# Shaping a minibinder for ribosomal protein L6

Our target was the archaeal 50S ribosomal protein L6.

Target sequence: MPIATKMKKEKPKGIRSEVVIPEGITASFQDGVMTVKGKKGEVKKLLSHPLATLSIADGKVIISSDKTGRKNKAIAGTYKALIKNMFRGVTDGYEYKMKAVAAHFPMNIALQNNMVVIKNFLGEKKPRTCSVPKGVEVKIDANDITVTGIERDVVGQTAALIEQTCRITNRDRRIFQDGIFITQKPGRETR

Starting binder sequence: GDDDSPERIAEENRIAREFLARKMAEYQAEGPLTYEQMERLRILLAHIDEDSEQLREYRRILGV

A model of the two together, with the target as the first chain:
Amino acid sequence: MPIATKMKKEKPKGIRSEVVIPEGITASFQDGVMTVKGKKGEVKKLLSHPLATLSIADGKVIISSDKTGRKNKAIAGTYKALIKNMFRGVTDGYEYKMKAVAAHFPMNIALQNNMVVIKNFLGEKKPRTCSVPKGVEVKIDANDITVTGIERDVVGQTAALIEQTCRITNRDRRIFQDGIFITQKPGRETR
Amino acid sequence: GDDDSPERIAEENRIAREFLARKMAEYQAEGPLTYEQMERLRILLAHIDEDSEQLREYRRILGV
């Protein structure tokens, strides 16, 4: 009679989460830095974690841990999502769409010297400004603003900063509805 | 499993906290925190599930 080989295998083997490196993408991991290259460019991120091991083998990014606890699984999931975001960024890029809304004081919104300059917000004489980081493109067409780039978090933070630059802090928001608002975010990536 | 025992969780929190503290000090010695450094520190902080004066200060510094 054959002897079953699965006996005595109740102990956890740890966590192994894998992300396949798509065609057209080159990835490397050295000294805690993940470097990903694709058709839209190159992105580098510091991805090391003391409770996880990252490596690249057999065309995959591997996130592993010797332990199977909830924290270990959560960390692996976070890094898997970060890596997938890097792959999407260098392939398709990220885009936020925004809309300027003004009730009584039409805003003048322009891009000057890598800064978004917003004039006449609520009739204010001093322009409001925010800086556009490297790797992010801001396209302004009257009241329509488009923020694009290859790094998900940098693009998102730029869009959020533009929105926050027109924050109204000492007024009743039911009466003062002016601002620049995010109207479309990138979709979630789960593959 | 046993990897969720209070002792294991406390050890993992200590490991993560000590790593975060070293990186925070290392980055601050280089100058004001860059956006990329802040993002990295926020990711490290997100998986430390304890409350302490040090961690509350880090959350304040990182805006979380």
């Amino acid at each position: 009679m054959p002897i079953a080989t699965k006996m005595k295998k109740e102990k956890p083997k740890g966590i192994r989460s894998e992300v396949v490196i798509p065609e057209g993408i080159t990835a490397s991991f050295q000294d805690g830095v993940m470097t990903v290259k694709g058709k839209k460019g190159e992105v580098k991120k510091l991805l090391s974690h003391p409770l996880a091991t990252l490596s690249i083998a057999d065309g995959k990014v591997i996130i592993s841990s010797d332990k199977t606890g909830r924290k270990n699984k959560a960390i692996a999931g976070t890094y898997k999502a970060l890596i997938k975001n890097m792959f999407r960024g260098v392939t398709d890029g990220y885009e936020y769409k925004m809309k300027a809304v003004a009730a009584h004081f039409p805003m003048n919104i322009a891009l000057q010297n890598n800064m978004v300059v917003i004039k006449n917000f609520l009739g204010e004489k001093k322009p409001r400004t925010c800086s556009v980081p490297k790797g992010v493109e801001v396209k302004i067409d009257a009241n329509d603003i488009t923020v694009t780039g290859i790094e998900r978090d940098v693009v998102g933070q730029t869009a959020a900063l533009i929105e926050q630059t027109c924050r109204i802090t000492n007024r009743d928001r039911r009466i003062f509805q002016d601002g620049i608002f995010i109207t479309q975010k990138p979709g979630r990536e789960t593959r | 499993g046993d990897d969720d025992s209070p002792e294991r969780i406390a050890e993992e929190n200590r490991i993560a906290r000590e790593f975060l503290a070293r990186k925070m000090a290392e980055y601050q010695a280089e100058g004001p925190l860059t956006y990329e450094q802040m993002e990295r520190l926020r990711i490290l902080l997100a998986h430390i599930d304890e409350d302490s004066e040090q961690l509350r200060e880090y959350r304040r510094i990182l805006g979380v």

Everything said here about structures and binding comes from computed predictions, not from measurements.

## Trial 1

We began with the binder mutations Y35N, R42S and I48W, and predicted binding trailed far behind that of the starting design. On the binder's second helix, Y35 had rested against target Q157, which R42 only grazed, while loop residue I48 had brushed target K71. Shorter side chains may have given up the Q157 contact, but the variant could not be placed reliably.

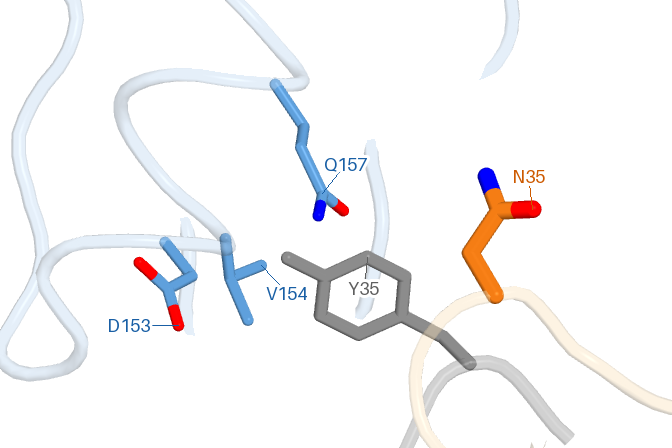
Y35N near target D153, V154 and Q157, with the old side chain gray, the new one orange and target residues blue. Here and below, any dashes link polar atoms that lie close in one sampled model; some don't hold up in repeat predictions, and the text doesn't count them.

## Trial 2

According to the prediction, the D3E, R8Q, I43T variant bound much worse than the starting design. Binder D3 and R8 had touched target K67, with D3 also hydrogen-bonding to target T68, and binder I43 had nestled against target Y79 and L82. A small, polar threonine plausibly suited that greasy patch poorly, though no dependable complex emerged to show it.

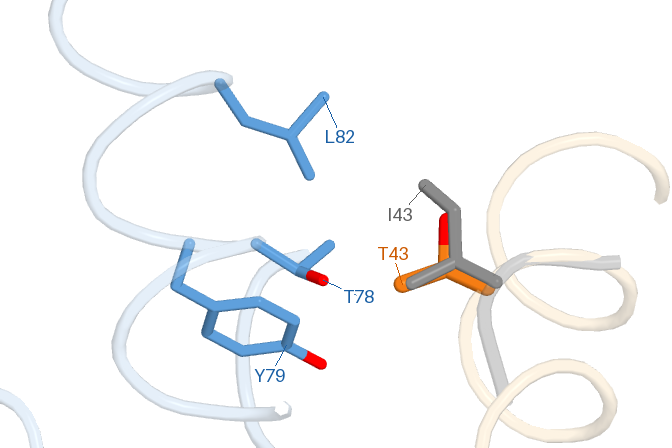
I43T beside target T78, Y79 and L82.

## Trial 3

R42K and L44R made the binder far inferior to the starting design in predicted binding. Binder R42 had hardly engaged the target, so suspicion fell on L44, which had leaned on target H49 from the second helix. Arginine put a charge at that packing site, but its new contacts were uncertain.

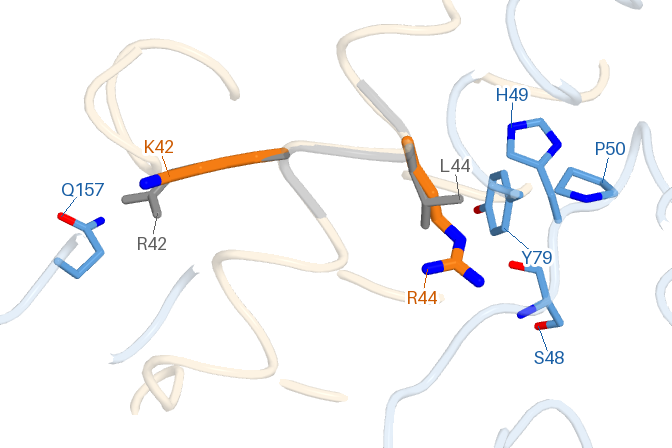
L44R and R42K, overlaid on the earlier pose, with target S48, H49, P50, Y79 and Q157.

## Trial 4

Given E36W, I43L and L44T, modelled binding dropped steeply, leaving no credible arrangement of the two proteins. Binder E36 had sat near the like-charged target E151, so removing its charge could have eased repulsion. Any such gain was apparently outweighed by tryptophan's bulk or by reshaping the hydrophobic pair on the second helix.

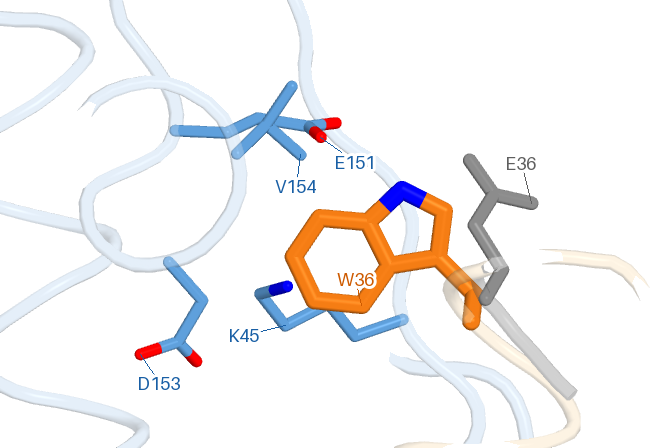
E36W, overlaid on the earlier pose, with target K45, E151, D153 and V154.

## Trial 5

The I9V and I15T mutations badly hurt predicted binding. Both lay in the binder's first helix, where I9 had only skimmed target R70 but I15 had covered target P50 and L51. Losing that nonpolar cover seemed the likelier cause, although the variant's position was unresolved.

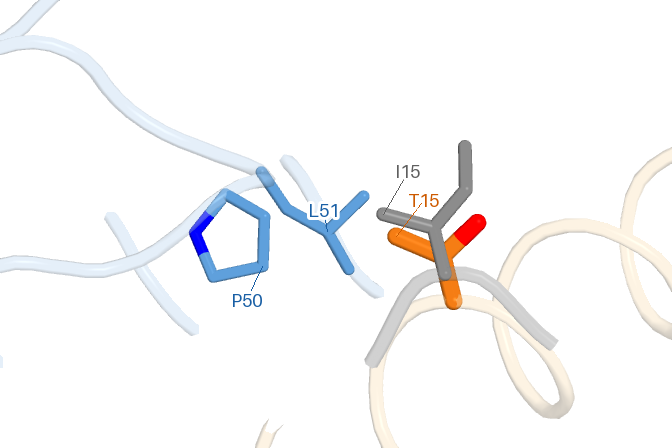
I15T beside target P50 and L51.

## Trial 6

Carrying E12L, I15V and L44H, the binder was predicted to bind far less readily. Its E12 had lain against target L51 and K71 and hydrogen-bonded to target N72, a bond leucine's side chain cannot make. Two hydrophobic contact residues changed as well, and without a trustworthy structure we could not divide the blame.

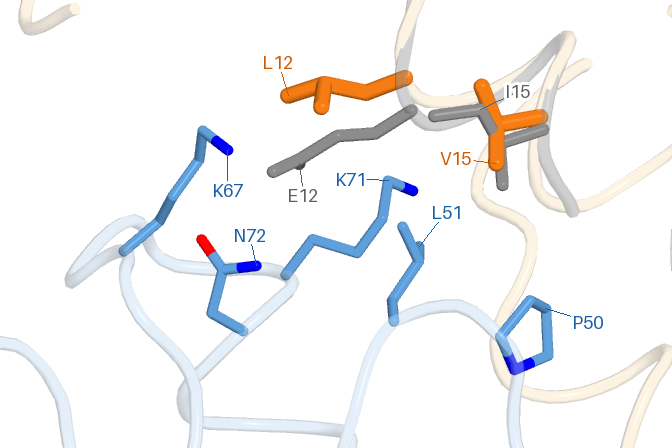
E12L and I15V, overlaid on the earlier pose, with target P50, L51, K67, K71 and N72.

## Trial 7

Computed binding by the D4G, I43V, L44S variant fell far short of the starting design's. In the binder's opening loop, D4 had touched target G69 and held target R70 by a salt bridge and a hydrogen bond to its backbone. All three mutations trimmed interface side chains, perhaps explaining why no convincing fit appeared.

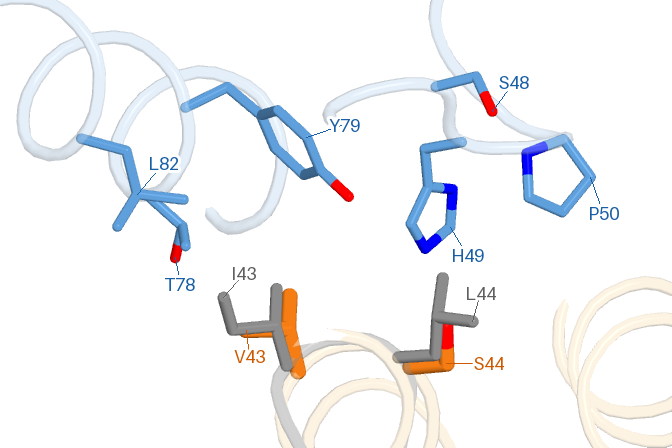
I43V and L44S, overlaid on the earlier pose, with target S48, H49, P50, T78, Y79 and L82.

## Trial 8

The E12Q, R40E, L44A variant was predicted to bind much worse than the starting design. Binder R40 had stretched along target L46 and hydrogen-bonded to both the side chain and backbone of target S48. Glutamate, shorter and oppositely charged, probably could not do the same, but it was one of three mutations in a variant with no clear placement.

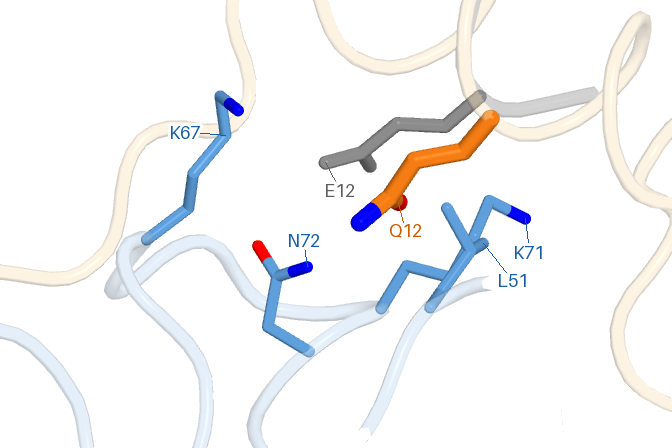
E12Q, overlaid on the earlier pose, with target L51, K67, K71 and N72.

## Trial 9

D4A and F19M left the binder greatly inferior in expected binding. Alanine could not keep the salt bridge to target R70, and methionine replaced the first-helix ring that had lain on target P50. Aromatic rings pair well with proline, so either loss could have mattered; the new contacts were undetermined.

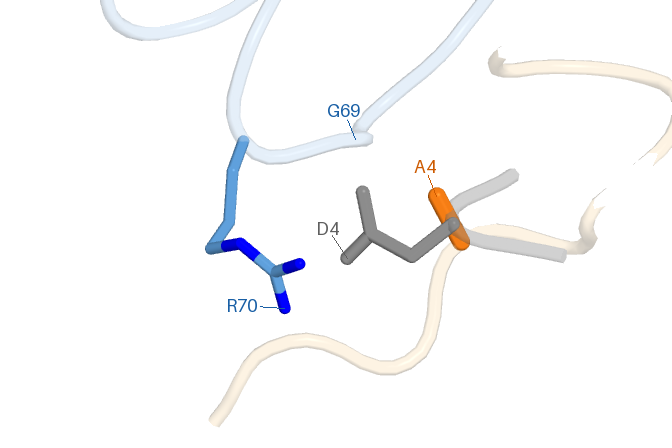
D4A, overlaid on the earlier pose, with target G69 and R70.

## Trial 10

With D4N, E12D and L44F, predicted binding fell sharply. The binder lost a charge facing target R70, shortened its reach toward target N72 and presented a bulkier group to target H49. Any of these might explain why it found no definite seat.

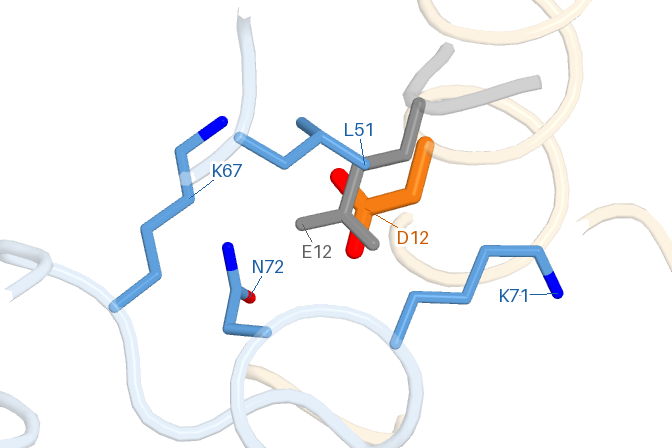
E12D with target L51, K67, K71 and N72.

## Trial 11

Together, D4N, I9V and F19Y severely hurt modelled binding. These were modest substitutions: a neutral amide and a smaller side chain near target R70, and an added hydroxyl near target P50. The lost charge was one possible cause, but the complex was too uncertain to tell.

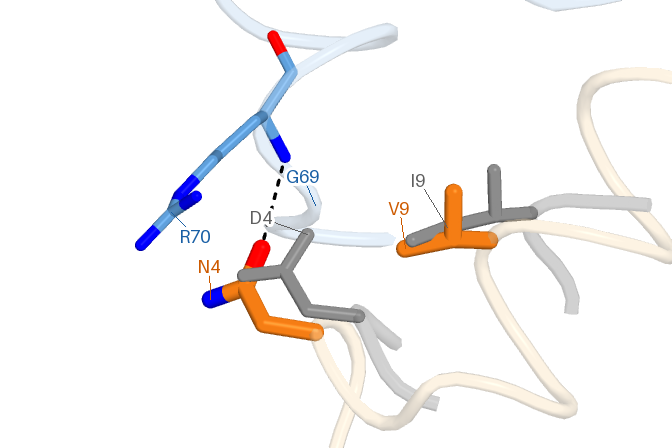
D4N and I9V near target G69 and R70.

## Trial 12

Bearing R8Q and H47F, the binder was predicted to bind about as before. Its Q8 still touched target K67, now without a like charge. On the second helix, F47 kept the backbone hydrogen bond to target K71 and contact with target A74 and I75, trading a hydrogen bond to target T78 for packing against T78 and K71. Contacts from binder E39 to target D153 and binder I43 to target L82 disappeared. Gains and losses may have cancelled, and we kept the starting design.

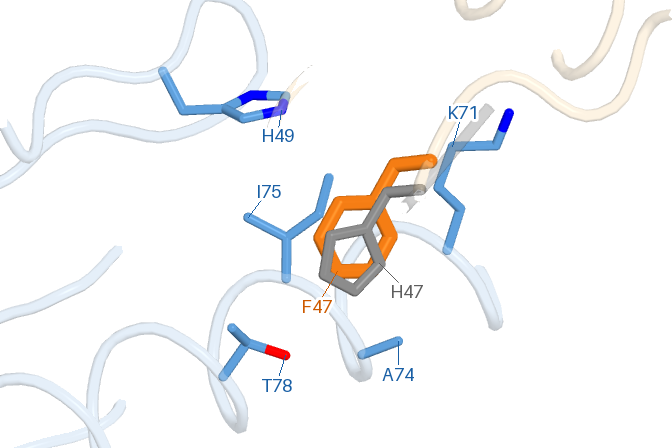
H47F among target H49, K71, A74, I75 and T78.

## Trial 13

Predicted binding by the D3H, F19Y, Y27F variant lagged far behind the starting design's. Binder Y27 had scarcely reached target L46, whereas D3 had hydrogen-bonded to the backbone and side chain of target T68. Histidine may have disturbed that anchor, though we had no reliable geometry to inspect.

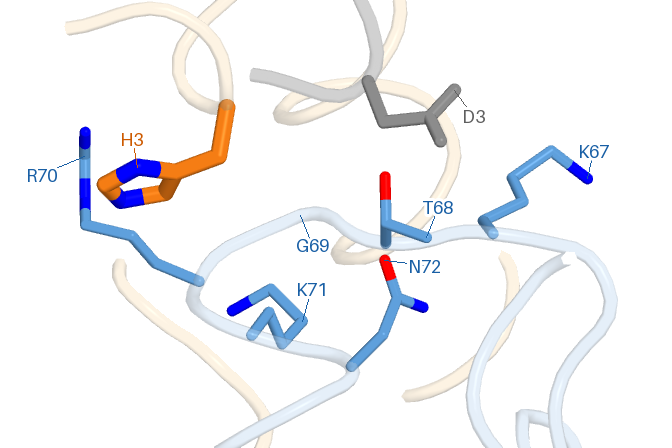
D3H, overlaid on the earlier pose, with target K67 through N72.

## Trial 14

According to the prediction, the G1D, A16L variant bound better than the starting design. Binder position 1 made no lasting target contact either way. In the first helix, A16 had only grazed target P50 and L51, whereas L16 packed against both, and binder H47 gained packing against target T78. Filling out the hydrophobic patch was the likelier explanation, though untested alone. Both mutations went forward in the best design so far.

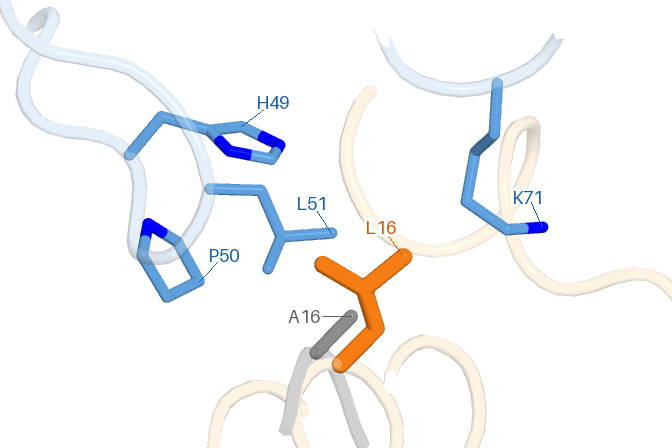
A16L with target H49, P50, L51 and K71.

## Trial 15

F19Y, Y27F and R40Y made the binder superior to the best design so far in predicted binding. Binder Y19 stayed on target P50 and added a hydrogen bond to target S48. Binder Y40 preserved arginine's contact with target L46 and both hydrogen bonds to S48, while also packing against that serine. Binder F27 remained marginal, and Y35 lost its contact with target Q157.

Tyrosine, offering both a ring and a hydroxyl, seemed suited to this partly polar surface. F19Y and Y27F had also appeared in trial 13, so the accompanying mutations evidently mattered. We carried all three forward.

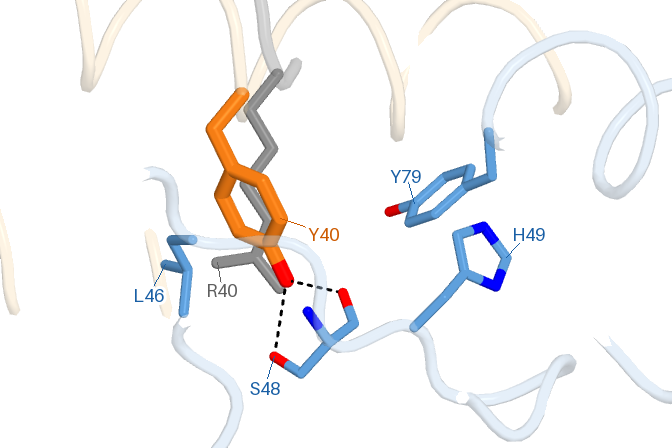
R40Y with target L46, S48, H49 and Y79.

## Trial 16

Given D3Q and L16Y, computed binding dropped far below that of the best design so far. Binder Y16 actually reached further, adding target H49, K71 and a hydrogen bond to N72. But binder Q3 lost the hydrogen bonds to target T68, D4 let go of target G69 and the R70 backbone, and E12 lost its packing against target K71. The larger ring apparently could not make up for a loosened loop, and may have crowded its neighbours.

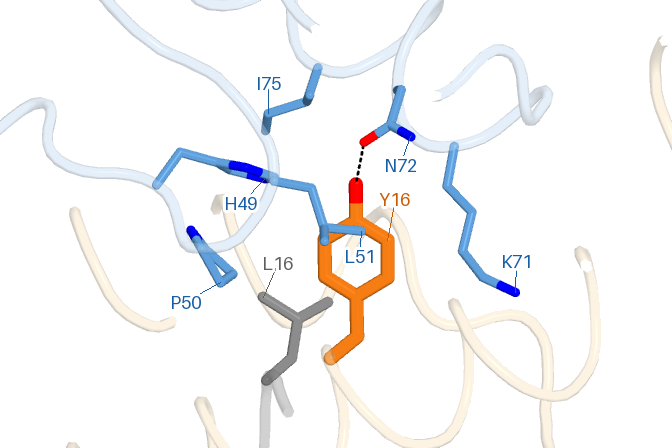
L16Y with target H49, P50, L51, K71, N72 and I75.

## Trial 17

The D3E, R8E and E36D mutations hurt predicted binding and were not kept. Binder E3, just one carbon longer than aspartate, lost its hold on target K67 and T68. Binder E8 hardly met K67 despite their opposite charges, and D36 remained near the acidic target E151. New contacts from binder L16 to target K71 and binder Y35 to target Q157 seemingly did not compensate.

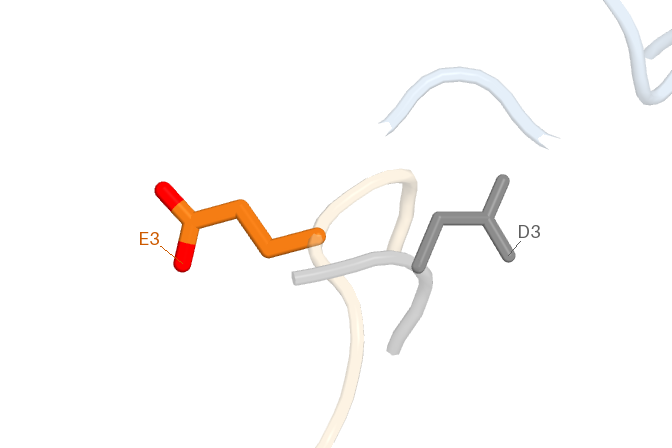
D3E, with the old binder overlaid on the new pose and no target residue close enough to draw.

## Trial 18

With F27I, R42L and D49E, the binder was expected to bind less readily than the best design so far. Its I27 lost a faint touch on target L46, position 42 stayed out of steady contact, and loop residue E49 kept the salt bridge to target K71, which binder L16 now also touched. These contacts did not explain the decline.

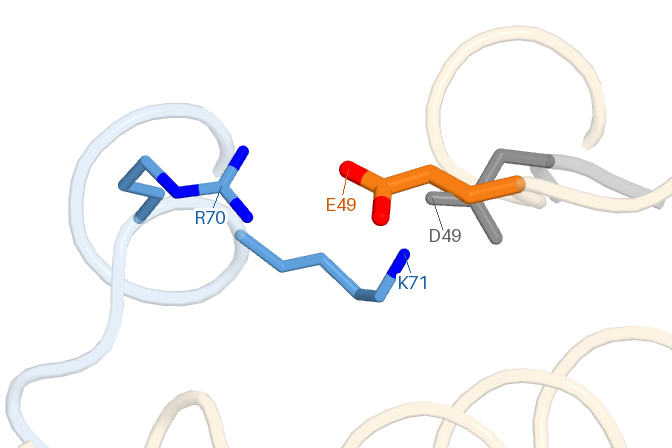
D49E beside target R70 and K71.

## What this target wants

The best design overall came from trial 15 and carried G1D, A16L, F19Y, Y27F and R40Y. It was predicted to bind far better than the start, with a confidently modelled interface.

Final sequence: DDDDSPERIAEENRILREYLARKMAEFQAEGPLTYEQMEYLRILLAHIDEDSEQLREYRRILGV

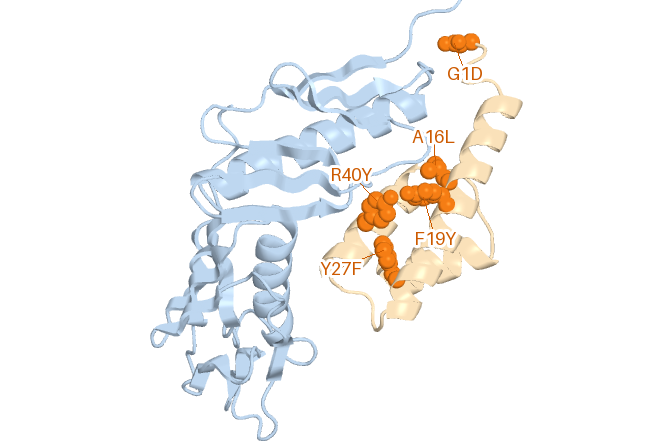
The final complex, with the target pale blue, the binder pale orange and side chains that differ from the start as orange spheres.

The predictions favored hydrophobic side chains on both binder helices: I15 and L16 over target P50 and L51, I43 against target Y79 and L82, and L44 on target H49. They also favored tyrosines at binder positions 19 and 40, both hydrogen-bonding to target S48. Binder position 47 accepted histidine or, alongside R8Q, phenylalanine.

Among polar contacts, they favored short aspartates at binder positions 3 and 4 for the target's K67 to R70 stretch, with binder E12, N13 and D49 engaging target K71 and N72.

They argued against replacing binder D3, D4, E12, I15, I43 or L44, even with similar residues. Every variant that did so fared worse in prediction, although each carried other mutations too, so the caution applies most firmly to the combinations tried.